The binder covers a patch of large ribosomal subunit protein uL18 made mostly of loops, with a little strand and helix. Arginines and lysines give this surface a positive charge, and tyrosines and glycines lie among them.

Target sequence: MVQSVSAIRRVSRLRRHARLRKKVSGTSERPRLVVNRSARHIHVQLVNDVTGTTVAAASSIEADVRGLQGDKKVRSVRVGQLIAERAKAAGINTVVFDRGGYTYGGRIAALADSVRENGLNF

Starting minibinder, 93 residues: PTLKEELEAKFNEILEEVEANPSKEQYQLIEGVVDEGAEDHEGEEEFEIAFEEMKEDLAEILEDLKKGKIEEFVEDLKDNVEEHLDNIEVVEQ

A model of the two together, with the target as the first chain:
Amino acid sequence: MVQSVSAIRRVSRLRRHARLRKKVSGTSERPRLVVNRSARHIHVQLVNDVTGTTVAAASSIEADVRGLQGDKKVRSVRVGQLIAERAKAAGINTVVFDRGGYTYGGRIAALADSVRENGLNF
Amino acid sequence: PTLKEELEAKFNEILEEVEANPSKEQYQLIEGVVDEGAEDHEGEEEFEIAFEEMKEDLAEILEDLKKGKIEEFVEDLKDNVEEHLDNIEVVEQ
């Protein structure tokens, strides 16, 4: 066999994730709230896909988030608070949530709940 | 038993050894359980996504071991297993 079955399926998954992400797009009125996470950190951006610009961003690497006591979910909640605050300061009340191809559980769910509790609609 | 319960039993057995003797071999046993799970659920998109997420996180956690950050490696591995089991539970429902 030229490649393992696992390697072939990994390539197919990456193409599927890219295709799914292309179906989610943001506008100036409803920017895309895109999530990216690693094992230790979570990042969000509010993107206007029409203009190709980032309206706002927040991350668990920011000093006031890194300094929080608690687990990664506590930091994810704080990131949600920050991005909602920054979105509202930019005049944004409604977004399109893009979970970045991640399972909607754990820190992603905590972030999303926090964003909603802090006034963004999606 | 549920898939979460089955995986939890396999992971907990290995994690007991990780706490006693943290090593690359114990990391590889965790990775093997994840690889087997991914193969067992080929064609099931939500499960494939969850297992791929764990594999990516595990590669990141291995860096703690390579840097000699043994306590961080053990804590991160345990946290990753817990989050993965939560994700599997979500996908099963």

The starting design meets the target with its third and fourth helices. Every structure and outcome here is computed, and none has been measured.

What does E39L, in the binder's second helix, do?

Prediction: The substitution is predicted to be harmless, but brings no gain and is not kept. Neither glutamate nor leucine makes steady contact with the target from here.

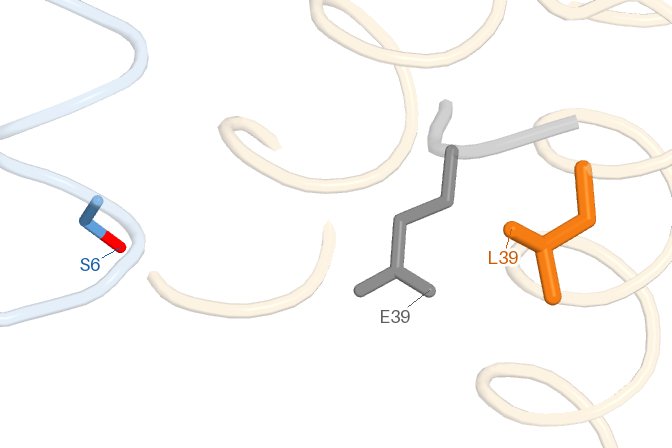
E39L is shown with target Ser6, with the old side chain in gray, the new one in orange and the target in blue. Here and below, any dashes link polar atoms that lie close in one sampled model; only those that persist from model to model count as bonds in the text.

How does E60W fare in the third helix?

Prediction: Predicted affinity falls sharply. The binder's Glu60 rests against target Ser38 and Ala39 and hydrogen-bonds to the Ala39 backbone. With tryptophan, the binder cannot be placed reliably, perhaps because a bulky ring cannot reproduce that polar fit.

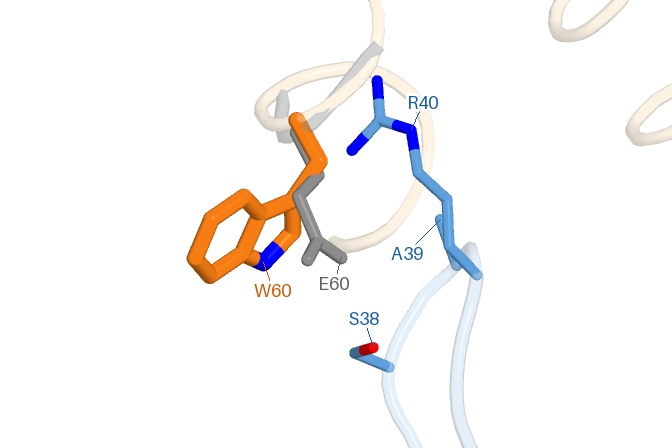
E60W is overlaid on the earlier pose, with target Ser38, Ala39 and Arg40.

What about I61Y, next door?

Prediction: This candidate is expected to be a much weaker binder. The original Ile61 only grazes target Ala39, and tyrosine leaves the binding position uncertain. There may be too little room for the ring.

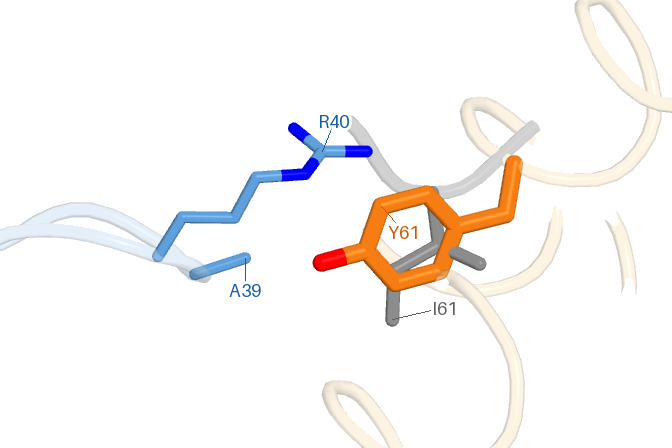
I61Y is overlaid on the earlier pose, with target Ala39 and Arg40.

What follows from E45D, earlier in the third helix?

Prediction: The substitution is predicted to be harmful. The shorter acid yields no dependable complex, yet the binder's Glu45 has no steady partner in this design, so the contacts do not explain the loss.

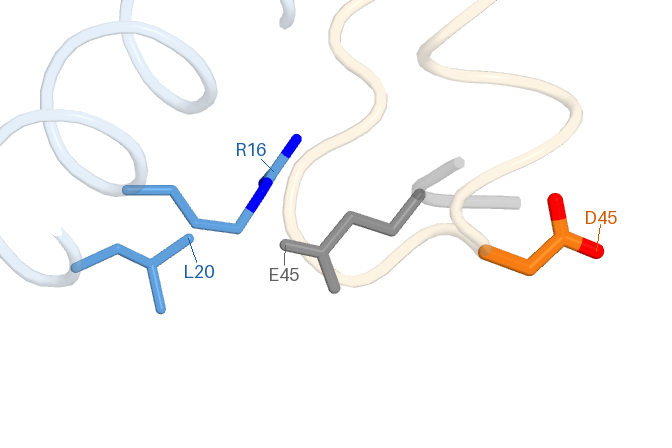
E45D is overlaid on the earlier pose, with target Arg16 and Leu20.

What do E60K and I61L do together?

Prediction: Predicted affinity falls. Where the original pair lies by target Ala39, this candidate has no clear placement. Lysine may be repelled by nearby target arginines, though its effect cannot be separated from leucine's.

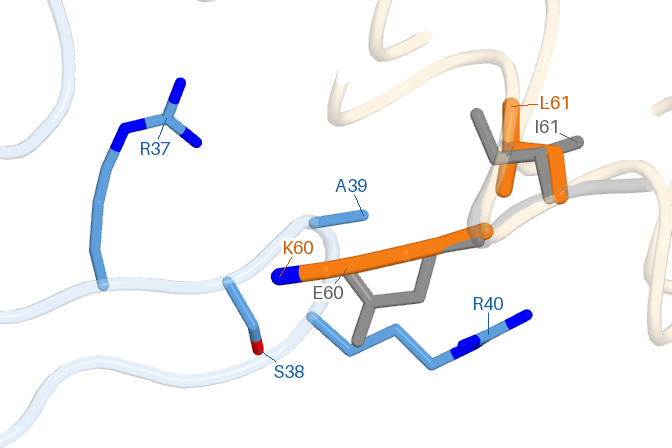
E60K and I61L are overlaid on the earlier pose, with target Arg37 through Arg40.

How does E53Q in the third helix combine with E83D in the fourth?

Prediction: Predicted affinity rises greatly, making this the best design so far, and both substitutions carry forward. The binder's Gln53 keeps its contact with target Tyr102 and its hydrogen bond to the Thr103 backbone, loses the bond to that threonine's side chain, and now leans on Arg37. Binder Asp83 retains the salt bridge and backbone hydrogen bond with target Arg107 while adding a bridge to Arg37.

Elsewhere, binder Glu52 pairs with target Arg16, and binder Glu56 and Ile61 settle against target Arg9 and Ala39, respectively. The helices may be better seated, but this comparison cannot credit either substitution alone.

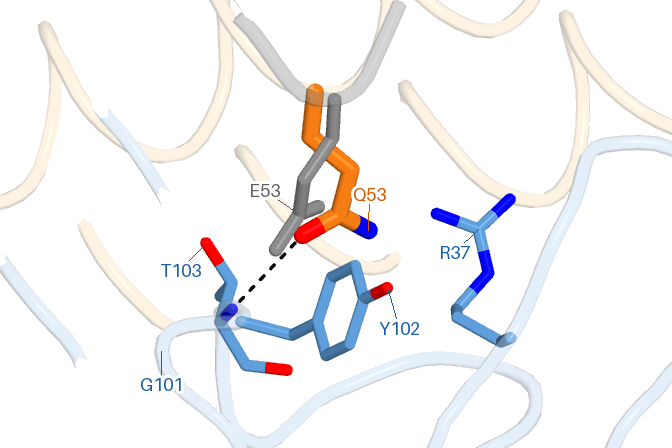
E53Q is shown with target Arg37, Gly101, Tyr102 and Thr103.

What happens when Q53E restores the glutamate while binder Asp83 stays?

Prediction: A much weaker binder is expected. Glutamate hydrogen-bonds to target Thr103 but no longer lies against Arg37, and the binder also loses contacts with target Arg99 and Arg9. This isolates Gln53 as important here: a neutral amide apparently fits better than an acid, even beside an arginine.

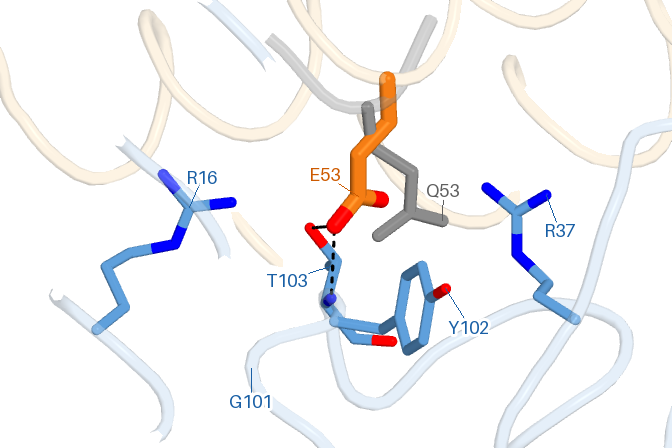
Q53E is shown with target Arg16, Arg37, Tyr102 and Thr103.

What if E60G removes a third-helix side chain altogether?

Prediction: Predicted affinity falls steeply. In the best design so far, Glu60 both hydrogen-bonds to target Ala39 and forms a salt bridge with Arg40. Glycine merely brushes that arginine, and its flexibility may also loosen the helix.

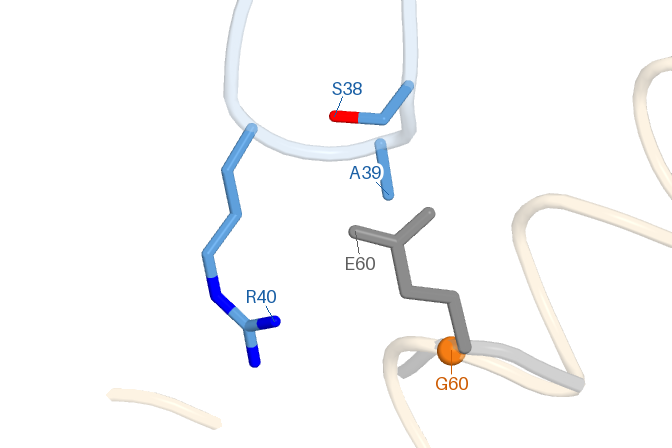
E60G is shown with target Ser38, Ala39 and Arg40.

How does V90A play out, late in the fourth helix?

Prediction: It is predicted to be harmful. Valine and alanine alike only skim target Tyr104 and Gly105. Contacts elsewhere with target Arg9, Lys72 and Arg107 are lost, suggesting an indirect effect on how the binder sits.

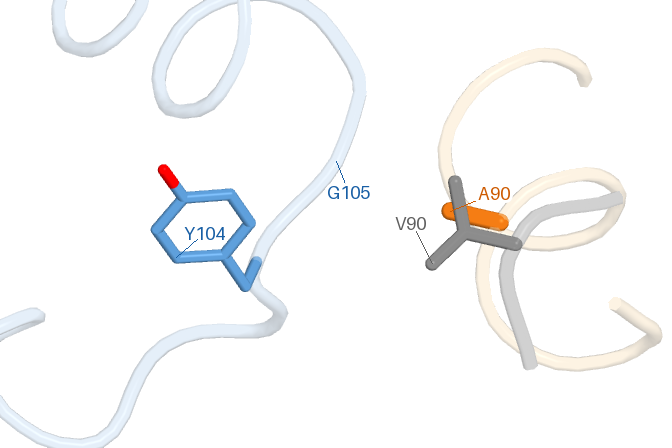
V90A is shown with target Tyr104 and Gly105.

What comes of E60R, back in the third helix?

Prediction: This should be a far weaker binder, as modelled. Arginine replaces the acid that pairs with target Arg40, and no convincing arrangement emerges. Repulsion is plausible, but the common thread among replacements here is the missing carboxylate.

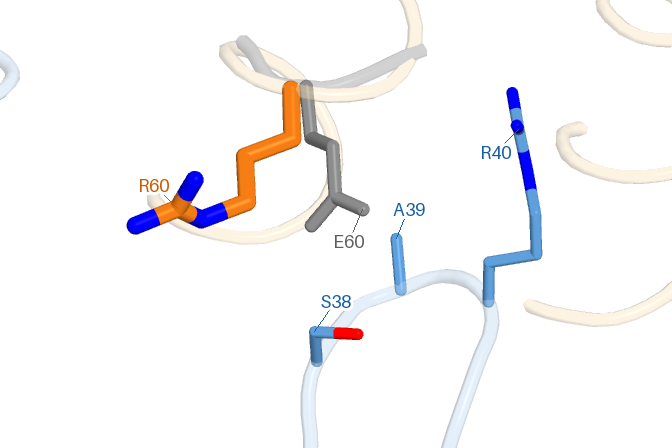
E60R is shown with target Ser38, Ala39 and Arg40.

What about I49L in the third helix with D83E in the fourth?

Prediction: The pair is predicted to be very harmful. Binder Leu49 keeps touching target Arg16 and Tyr102 and adds Gly101, while binder Glu83 keeps the bridges to target Arg37 and Arg107 and also touches Gly106. However, binder Asp79 loses its salt bridge to target Lys72, and binder Asn80 its hydrogen bond to target Arg107. Either substitution might disturb the wider fit.

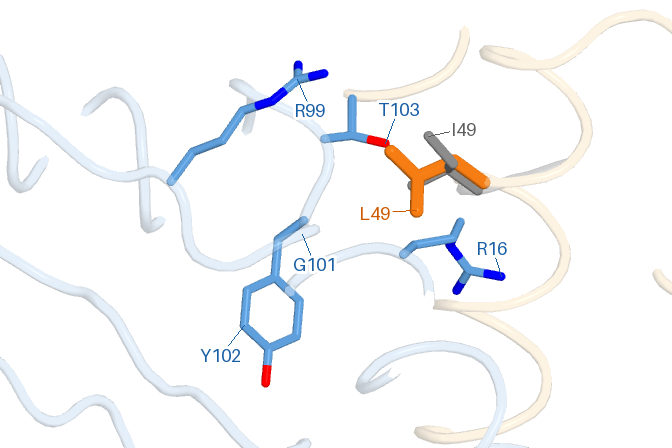
I49L is shown with target Arg16, Arg99, Gly101 and Tyr102.

What does E45Q, an acid-to-amide swap in the third helix, do?

Prediction: Predicted affinity falls a long way. In the best design so far, Glu45 forms a salt bridge with target Arg19. Glutamine lacks the necessary charge, which may be why the binder's placement becomes uncertain.

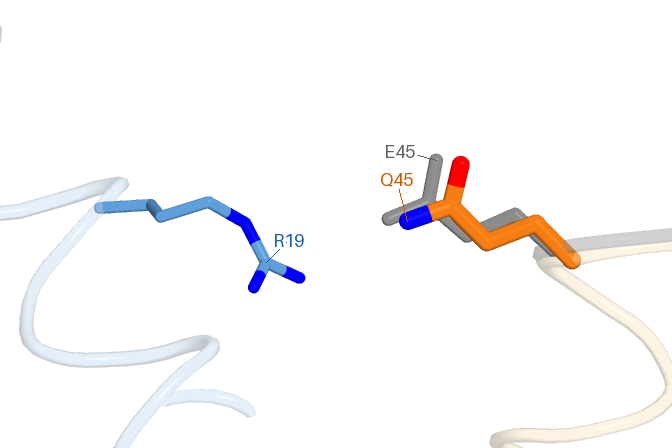
E45Q is shown with target Arg19.

And E46Q, one residue along?

Prediction: A much weaker binder is expected here too. The binder's Glu46 pairs with target Arg99, whereas glutamine hardly reaches Arg99 or Thr103. As the side chains are similar in size, charge is the likely difference.

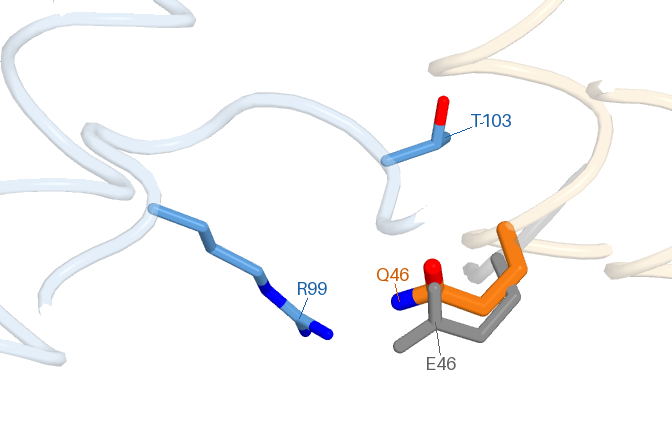
E46Q is shown with target Arg99 and Thr103.

What is the effect of D83Q in the fourth helix?

Prediction: The substitution is predicted to be severely harmful. Binder Asp83 bridges target Arg37 and Arg107 and hydrogen-bonds to the Arg107 backbone. With glutamine, it is unclear where the binder sits, probably because a neutral amide can form neither salt bridge.

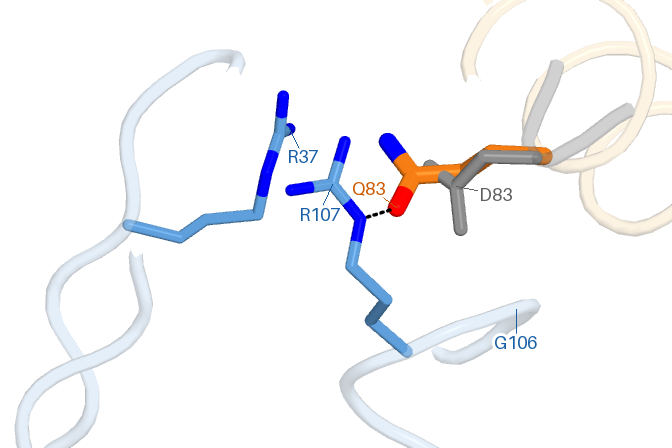
D83Q is shown with target Arg37, Gly106 and Arg107.

How does N87Y fare, one turn further on?

Prediction: There is a large fall in predicted affinity. Binder Asn87 nestles against target Thr103 and Gly105 and hydrogen-bonds to the Gly106 backbone. Tyrosine touches the same loop without that bond, and binder Ile49 parts from target Tyr102. The exposed backbone seems to suit a small polar partner.

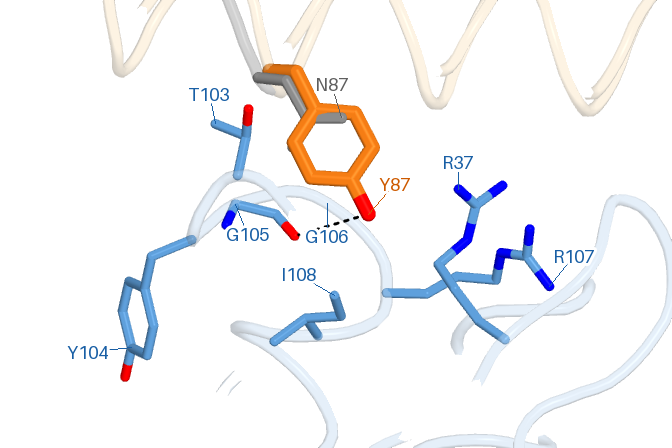
N87Y is shown with target Arg37 and Thr103 through Ile108.

What results from A50L in the third helix plus E82R in the fourth?

Prediction: Together they are predicted to be strongly harmful. Binder Leu50 makes fuller contact with target Thr103 than alanine does, and binder Arg82 removes an acid near target Asp71 without finding a steady partner. Those changes look attractive, but contacts elsewhere with target Tyr102, Arg37 and Arg107 disappear. Neither substitution can be blamed individually.

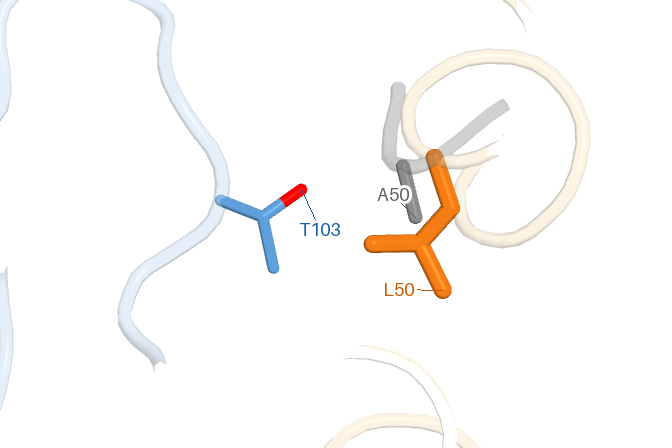
A50L is shown with target Thr103.

What happens with D76L in the fourth helix?

Prediction: Predicted affinity rises, and this becomes the best design so far. Binder Asp76 forms salt bridges with target Arg40 and Lys72, whereas leucine lies against Ala39 and Arg40. Nonpolar contact with alanine and the arginine's carbon stem may outweigh those charge pairs. The gain comes even though binder Asp79 loses its bridge to target Lys72, and binder Asn80 and Asp83 give up a hydrogen bond and a bridge, respectively, to target Arg107.

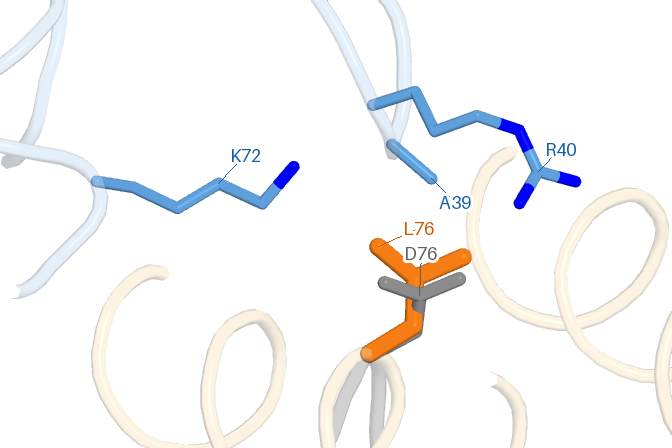
D76L is shown with target Ala39, Arg40 and Lys72.

What does H84F do in the same helix?

Prediction: It is predicted to be helpful and is kept. Neither histidine nor phenylalanine touches the target consistently, so the contacts do not account for the gain. Phenylalanine might improve packing within the binder.

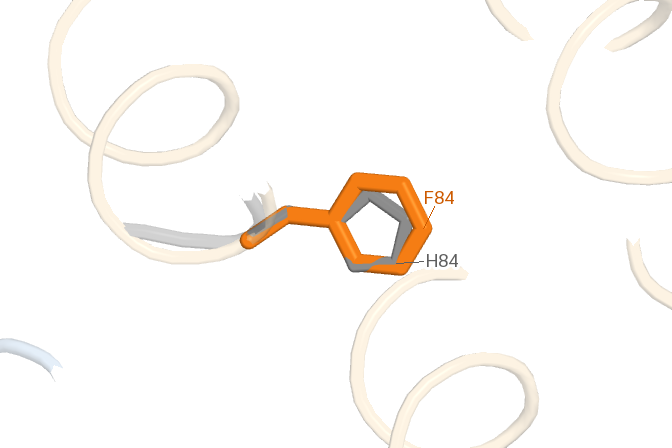
H84F is shown, with no target residue near enough to draw.

The best design overall carries E53Q, D76L, E83D and H84F. It is expected to be a far stronger binder than the start, and its interface is modelled with confidence.

Final sequence: PTLKEELEAKFNEILEEVEANPSKEQYQLIEGVVDEGAEDHEGEEEFEIAFEQMKEDLAEILEDLKKGKIEEFVELLKDNVEDFLDNIEVVEQ

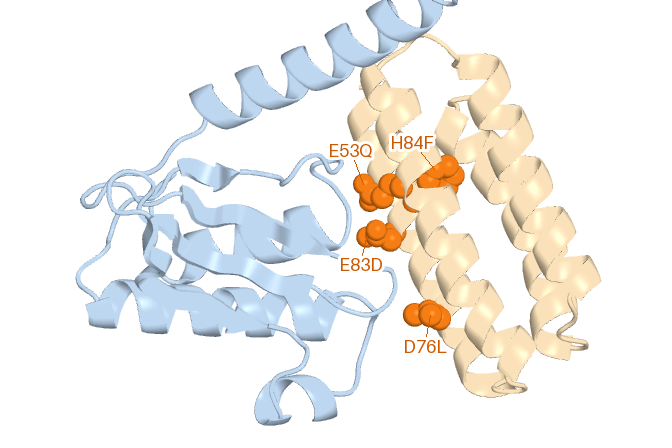
The whole final complex is shown with the target in pale blue, the binder in pale orange and the side chains that differ from the start as orange spheres.

Against this target, the predictions favor acids placed to meet particular arginines. Binder Glu46 pairs with target Arg99, binder Glu60 with target Arg40, and binder Asp83 with target Arg37; glutamate is also preferred at binder position 45, near target Arg19. Binder Asp57, Asp64 and Asp86 supply further salt bridges, though no candidate varies them.

Between the charges, the predictions favor neutral amides, binder Gln53 and Asn87, that hydrogen-bond to the backbone of the target's loop from Thr103 to Gly106. Nonpolar side chains complete the fit, with binder Ile49 on target Tyr102 and binder Ile61 and Leu76 around target Ala39. Off the interface, phenylalanine is preferred to histidine at binder position 84.

The predictions argue against removing the charge at binder positions 45, 46, 60 or 83, putting large rings at 60, 61 or 87, and trimming Val90 to alanine. Nor do they reward acid everywhere: positive as this surface is, binder positions 53 and 76 do better with glutamine and leucine.